Q: What surface of the target does the binder cover?

A: The target is a transcriptional regulator from Pseudomonadota. The binder, a nanobody, starts out covering one helix and the loops nearby. Every structure and outcome here is a computed prediction, not a laboratory measurement.

Q: The target sequence is: MGIIKKETNVTPTFSEKPTPEEVKAARINAGLTQVQAAARFGYSLRNWQAKEDAGSNGRSLSIGEYELLLLMGNSHPTLVATHRVVTKLTNK

The starting nanobody is: QVQLQESGGGLVQAGGSLRLSCAASGSIRSISVMGWYRQAPGKEREFVATIFSNENTYYADSVKGRFTISRDNAKNTVYLQMNSLKPEDTAVYYCAVRARVRGTSRPLQRYWGQGTQVTVSS

Computed backbone of the complex, before any changes:
């Protein structure tokens, strides 16, 4: 009964997919070229370019993909991403 | 609920400057992205500038170098400094934010202001 509830990830962070302009802005904020973004997200360059094109029949990024792009650019509204620490053992 | 109020529009001669402000108020938990858009008569609304929570910025090519977006997170306010204004910049300027209302896990929603008129005379 007295449990403090945190906000959870059971609902989308955003109410709707990003617009093509939002995708382009977020990619540039992340420091990625279109080629780099396509490769990172597993798309062909052509398919990535469609996600930045207003005439592309709603083929924008999913909400989850947009969240990852914002995390890569350190601009996600509620989360930060850090690399997992990997410690190499150098003992005798 | 989130409410946006723009101010700072007006009539200015070509080559002049204006500074727009947009204050977000209401029960705001967080604001992600803030930006400016504009719509000239008979045209579709177009992107002008955006500022991310880390204060990185992105501008439309038509305004780059002339306009500067900034934000004051303590006041939940976004600004647009417009220099070297041209008649082609004449439009209604709208601010927009993606924000989450306090008290729930609702998604961040996009909110729009009512707009402020900017008129640049030749």
């Amino acid at each position: 009964m007295g449990i403090i509830k945190k906000e959870t990830n059971v609902t989308p962070t955003f109410s709707e997919k990003p617009t093509p302009e939002e995708v382009k802005a977020a990619r540039i904020n992340a420091g990625l070229t279109q080629v780099q973004a396509a490769a990172r997200f597993g798309y062909s360059l052509r398919n990535w370019q469609a996600k930045e094109d207003a005439g592309s029949n709603g083929r924008s990024l999913s909400i989850g993909e947009y969240e990852l792009l914002l995390l890569m650019g350190n601009s996600h509204p509620t989360l930060v991403a850090t690399h997992r620490v990997v410690t190499k053992l150098t003992n005798k | 609920q989130v409410q946006l109020q723009e101010s700072g529009g007006g009539l200015v001669q070509a080559g002049g400057s204006l500074r727009l402000s947009c204050a977000a108020s209401g029960s705001i938990r967080s604001i992600s992205v803030m930006g400016w858009y504009r719509q000239a008569p008979g045209k579709e609304r177009e992107f002008v500038a955006t500022i991310f929570s880390n204060e990185n910025t992105y501008y439309a090519d038509s305004v780059k170098g002339r306009f500067t977006i900034s934000r004051d997170n303590a006041k939940n306010t976004v600004y647009l400094q417009m220099n070297s204004l041209k008649p082609e910049d004449t439009a209604v300027y709208y601010c927009a934010v993606r924000a989450r209302v306090r008290g729930t896990s609702r998604p961040l929603q996009r909110y729009w202001g009512q707009g402020t008129q900017v008129t640049v005379s030749s």

Numbering is sequential along each chain, and each candidate makes swaps in the best design so far. Is S to T at position 32, with Q to N at position 109, harmful or helpful?

A: Neither; the prediction is roughly neutral, so the starting design stays. In CDR1, T32 rests on target P77 as serine does. In CDR3, N109 adds a hydrogen bond to target S15, without evident benefit.

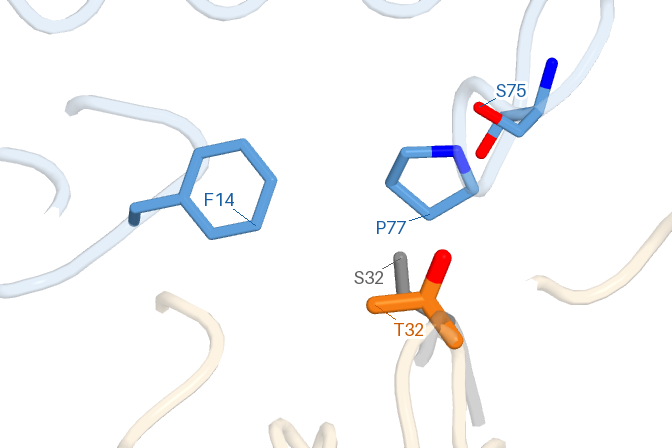
S to T at position 32 near target F14, S75 and P77, with the old side chain gray, the new orange and the target blue. Only one of the repeated predictions is pictured each time, with dashes for its possible hydrogen bonds; the text goes by what most predictions agree on, which may be fewer bonds.

Q: If I introduce T to R at position 104, does binding go down?

A: No, predicted binding holds steady, and the swap is left behind. Neither side chain keeps a lasting contact with the target from this CDR3 position.

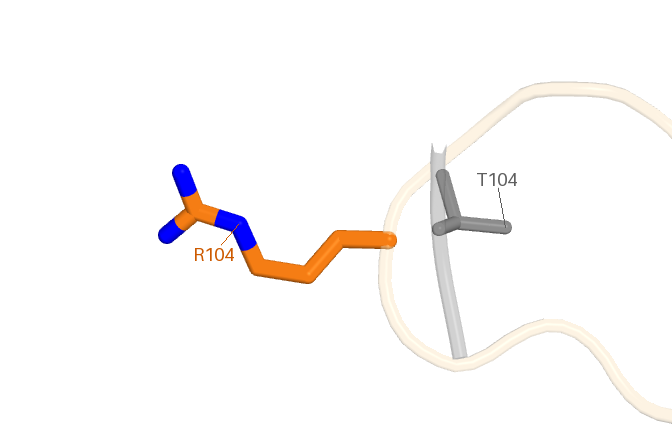
T to R at position 104, with no target residue close enough to draw.

Q: Does S to R at position 32, with L to I at position 108, give better affinity?

A: No, poorer predicted affinity, with no reliable pose. In CDR3, L108 normally lies against target T13, F14 and P77, pairing its backbone with T13 and S15. Isoleucine's branching might disturb that, or arginine might crowd P77.

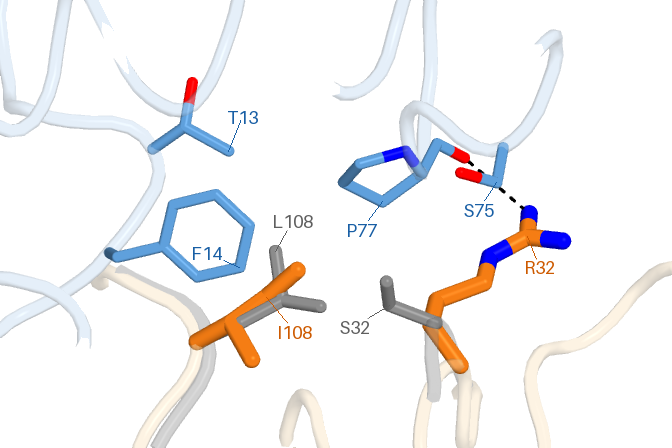
The swaps at positions 32 and 108, near target T13, F14, S75 and P77.

Q: How would the binder fare with S to A at position 32 and R to W at position 98?

A: Likely better, and both swaps carry forward. A32 still touches target P77. In CDR3, W98 trades arginine's salt bridge to target E22 for a hydrogen bond and lies against both F14 and E16. The broad ring may cover this loop better, though alanine could contribute too.

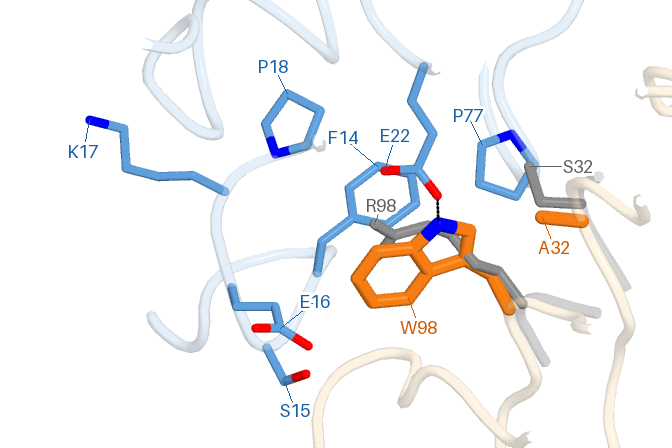
The swaps at positions 32 and 98, near target F14, E16, E22 and P77.

Q: How would you categorise N to Y at position 54 with L to D at position 108?

A: Strongly affinity-reducing in the prediction, with no dependable pose. Tyrosine replaces a CDR2 side chain that bonds to the backbone of target G73 and N74, while aspartate puts charge where leucine meets nonpolar F14 and P77. Either could be costly.

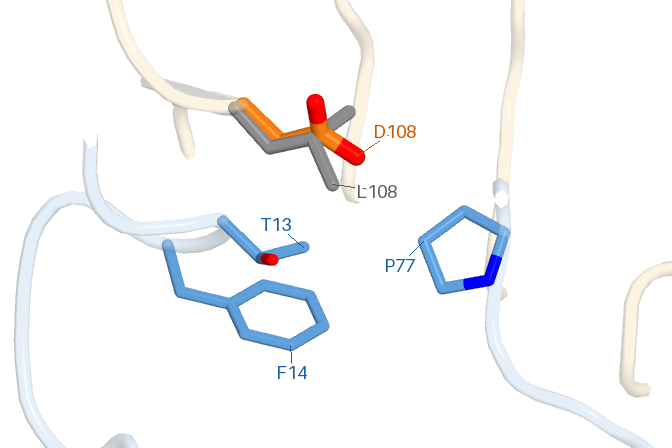
L to D at position 108, near target T13, F14 and P77.

Q: Is T to S at position 50 worth pursuing?

A: No, it is predicted to bind worse. Both CDR2 side chains only graze target A25, so direct contacts explain little, although binder N54 loses its bond to target N74.

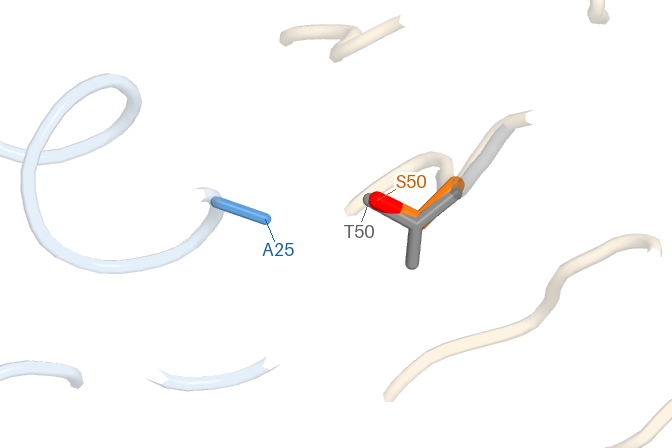
T to S at position 50, near target A25.

Q: Is F to Q at position 52 harmful or helpful?

A: Very harmful in the prediction, leaving the pose uncertain. F52, in CDR2, nestles among target A25, A26, N29, L70 and S75. Polar, flexible glutamine probably cannot replace a ring in this partly nonpolar patch.

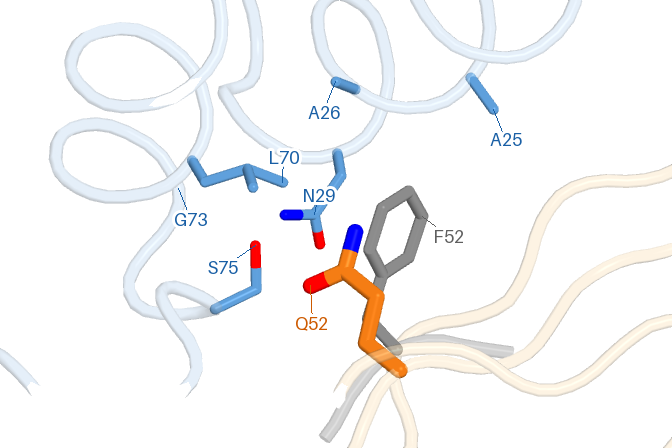
F to Q at position 52, overlaid on the earlier pose near target A25, N29 and L70.

Q: With N to R at position 54, does binding go down?

A: Yes, predicted binding drops. Asparagine's bonds to the backbone of target G73 and N74 vanish, and arginine finds no stable partner. It may be too long for this loop.

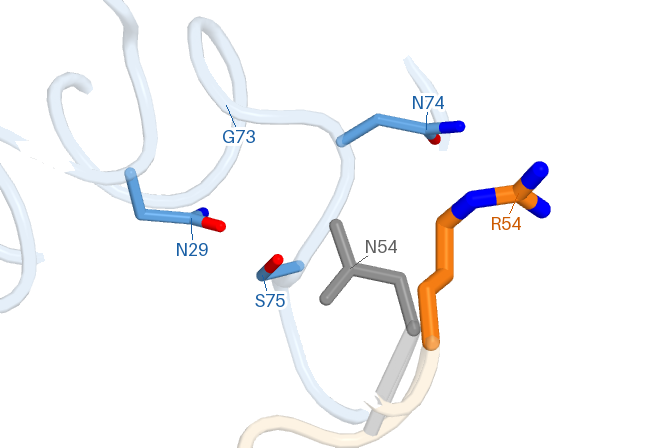
N to R at position 54, near target G73, N74 and S75.

Q: Does S to L at position 53, with R to F at position 100, improve affinity?

A: Yes, predicted affinity is better, and both are kept. In CDR2, L53 exchanges a backbone bond to target S75 for packing against S75 and P77. In CDR3, F100 meets target E67, H76 and P77, whereas arginine only brushes T13 and T78. The binder shifts, bringing its V33 onto target L70 and its Y37 to target T19. Added nonpolar contact plausibly helps.

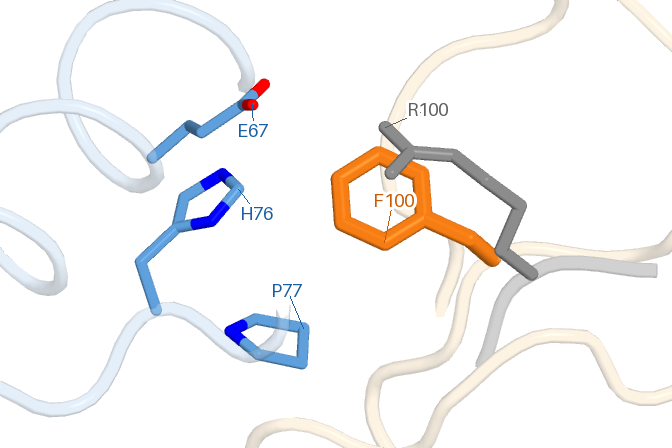
R to F at position 100, overlaid in the new pose near target E67, H76 and P77.

Q: How would R to G at position 106 fare?

A: Likely much worse. Neither residue holds a contact with the target, yet the binder moves and loses its contacts with target L70 and T19. Glycine may make CDR3 too flexible, but the contacts cannot settle that.

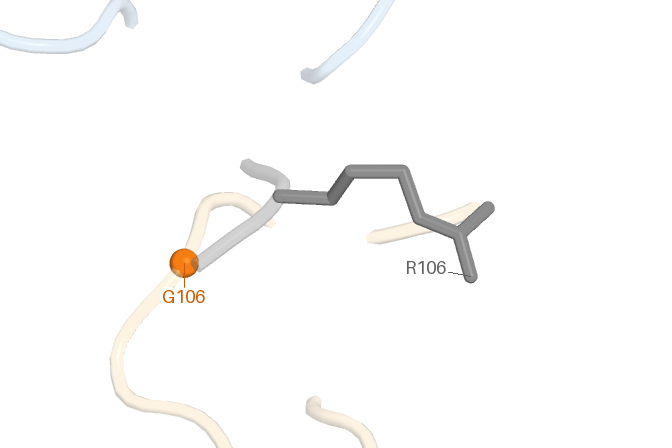
R to G at position 106, overlaid in the new pose with no target residue nearby.

Q: How would you categorise Y to D at position 58?

A: Strongly affinity-reducing, by prediction, with no trustworthy pose. This CDR2 tyrosine covers K24, A25 and I28 on the target helix, a largely nonpolar surface that probably suits a short, charged side chain poorly.

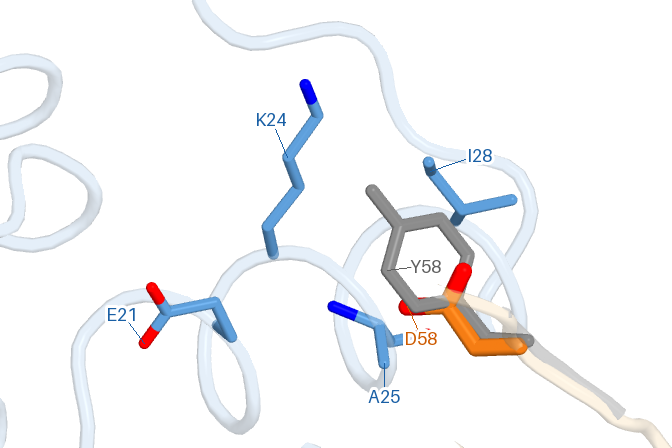
Y to D at position 58, overlaid on the earlier pose near target K24, A25 and I28.

Q: Is F to I at position 52, with P to I at position 107, worth pursuing?

A: No, predicted binding is far worse and the pose is unresolved. Isoleucine is nonpolar but may not fill the ring's place beside target A25 and L70. Replacing the CDR3 proline, here touching target I63, could also matter.

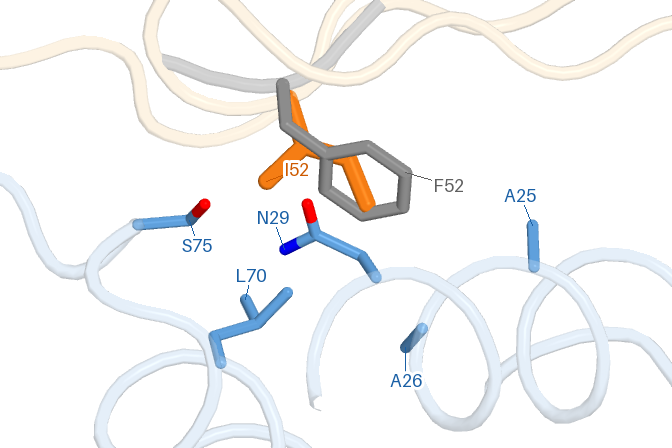
F to I at position 52, overlaid on the earlier pose near target A25, N29 and L70.

Q: Is L to S at position 53, with F to S at position 100, harmful or helpful?

A: Harmful, the prediction says. S53 regains its bond to the backbone of target S75, but S100 makes no lasting contact and the binder shifts. Both positions lose their packing on target P77, which the bond apparently cannot offset.

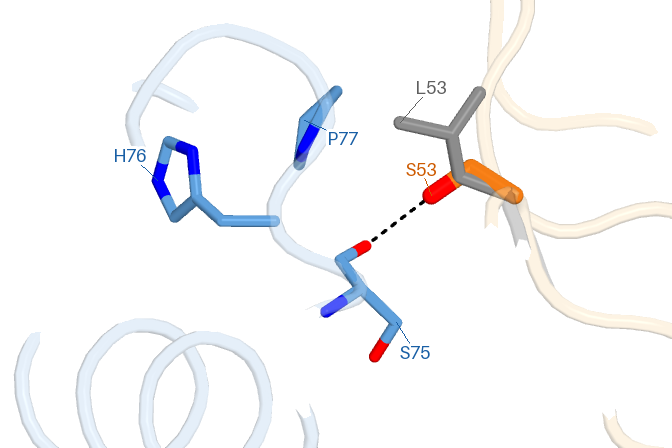
L to S at position 53, near target S75, H76 and P77.

Q: With L to S at position 53 and R to K at position 110, does binding go down?

A: Yes, predicted binding drops sharply, and the pose shifts. S53 again trades packing for a hydrogen bond. In CDR3, lysine keeps the salt bridge to target E22 but lacks arginine's bond to the K17 backbone. Charge alone may be insufficient, though this pair cannot isolate that.

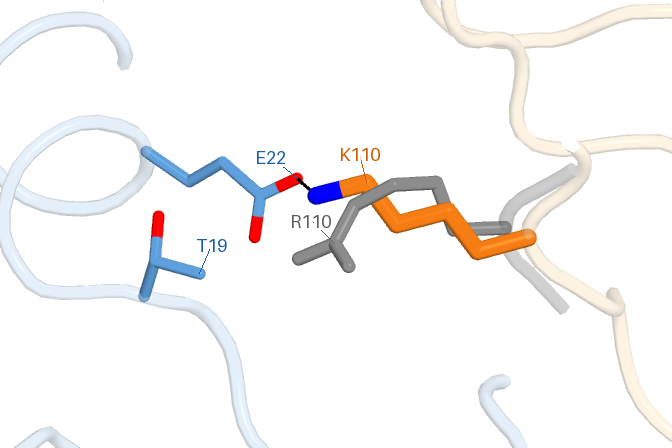
R to K at position 110, overlaid in the new pose near target T19 and E22.

Q: Does A to F at position 32, with W to N at position 98, improve affinity?

A: No, predicted affinity is far poorer, and the binder moves. F32 adds contacts with target L70 and H76. However, N98 merely skims target E22 and Y66, while tryptophan covers both, plus K17 and P18, and bonds to E22. Losing that ring or adding bulk at position 32 could be responsible.

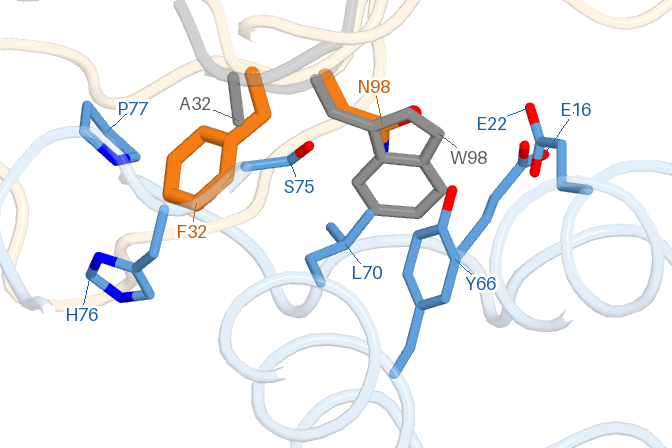
The swaps at positions 32 and 98, near target E22, Y66, L70 and P77.

Q: How would Y to P at position 58 fare?

A: Likely better, and it becomes the best design so far. Proline keeps target I28, leaves K24 and A25, and gains N29. The binder repositions, and its framework takes hold: Y37 meets target E21, R45 forms a salt bridge with it, and E44 touches target A54. A compact, uncharged ring may permit this arrangement.

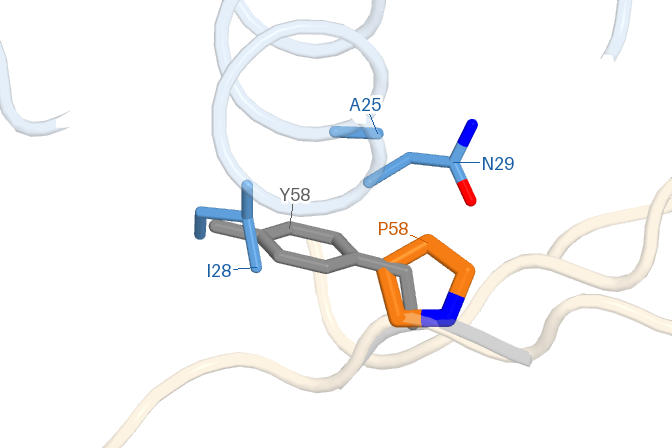
Y to P at position 58, overlaid in the new pose near target A25, I28 and N29.

Q: How would you categorise L to Y at position 53 with P to T at position 107?

A: Affinity-neutral as modelled, so neither is kept. Y53 has less contact with target P77 than leucine. T107 loses proline's contact with target T11, retains F14 and S15, and bonds to the P12 backbone. Gains and losses may cancel.

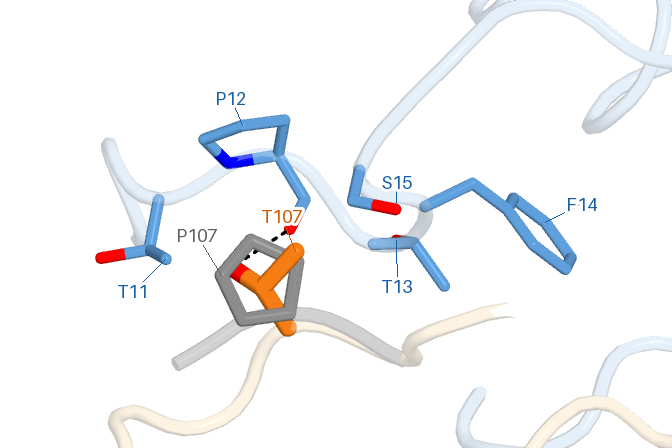
P to T at position 107, near target T11, P12, F14 and S15.

Q: Is N to M at position 56, with P to L at position 58, worth pursuing?

A: No, it is predicted to bind far worse. In CDR2, N56 bonds to target N29, S75 and the G73 backbone, and methionine loses all of this. L58 adds target A25, but binder F47 loses target I28. Either swap could explain the decline.

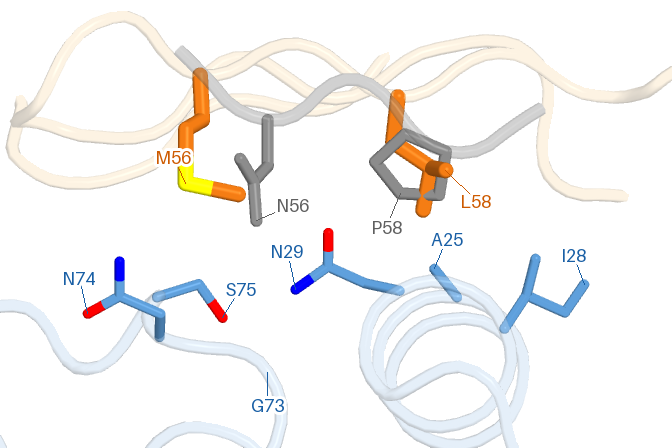
The swaps at positions 56 and 58, near target I28, N29, G73 and S75.

Q: Is N to T at position 54, with N to H at position 56, harmful or helpful?

A: Neither; the prediction is about level, and the best design so far stays. T54 preserves asparagine's bonds to target S75 and the N74 backbone. H56 gives up its predecessor's bonds and leans on target N74, so those bonds appear dispensable in this pairing.

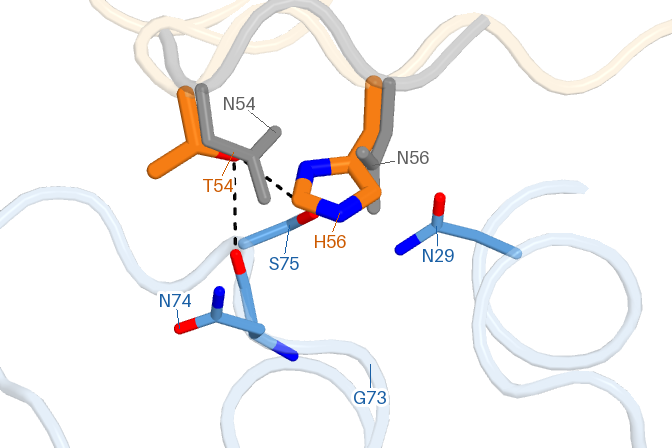
The swaps at positions 54 and 56, near target N29, G73, N74 and S75.

Q: Which design is best overall?

A: The one carrying A32, L53, P58, W98 and F100. It is predicted to bind far better than the start, with a confidently modelled interface.

Its sequence is: QVQLQESGGGLVQAGGSLRLSCAASGSIRSIAVMGWYRQAPGKEREFVATIFLNENTPYADSVKGRFTISRDNAKNTVYLQMNSLKPEDTAVYYCAVWAFVRGTSRPLQRYWGQGTQVTVSS

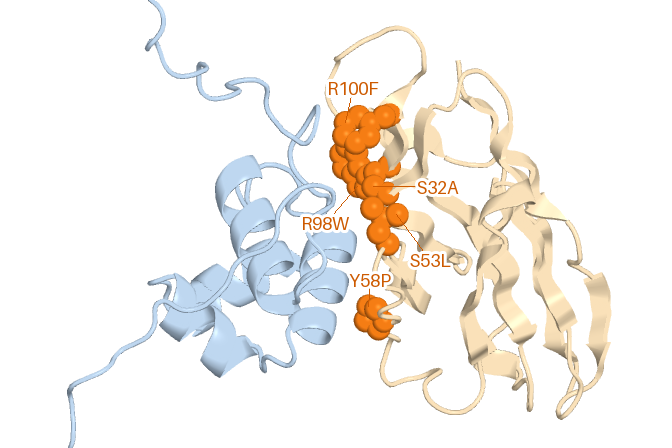
The final complex, with the target pale blue, the binder pale orange and the changed side chains as orange spheres.

Q: What does this target want from a binder?

A: The predictions favor an aromatic ring at binder position 52 against target N29, L70 and S75, and compact proline at 58 against I28. Short polar side chains at 54 suit target N74 and S75, and N56 adds bonds nearby. Framework Y37, R45 and F47 gather around target E21.

In CDR3, they favor W98 over target F14 and E22, L108 along T13 to S15, and R110 bridging E16 and E22. Around target P77 and T78, they favor small A32 with nonpolar L53 and F100. Several of these preferences rest only on paired swaps.

They disfavor glutamine at 52, arginine at 54 and aspartate at 58, and less certainly bulk at 32 or charge at 108. Serine at 50 and glycine at 106 also fare poorly, although those positions make little or no direct contact.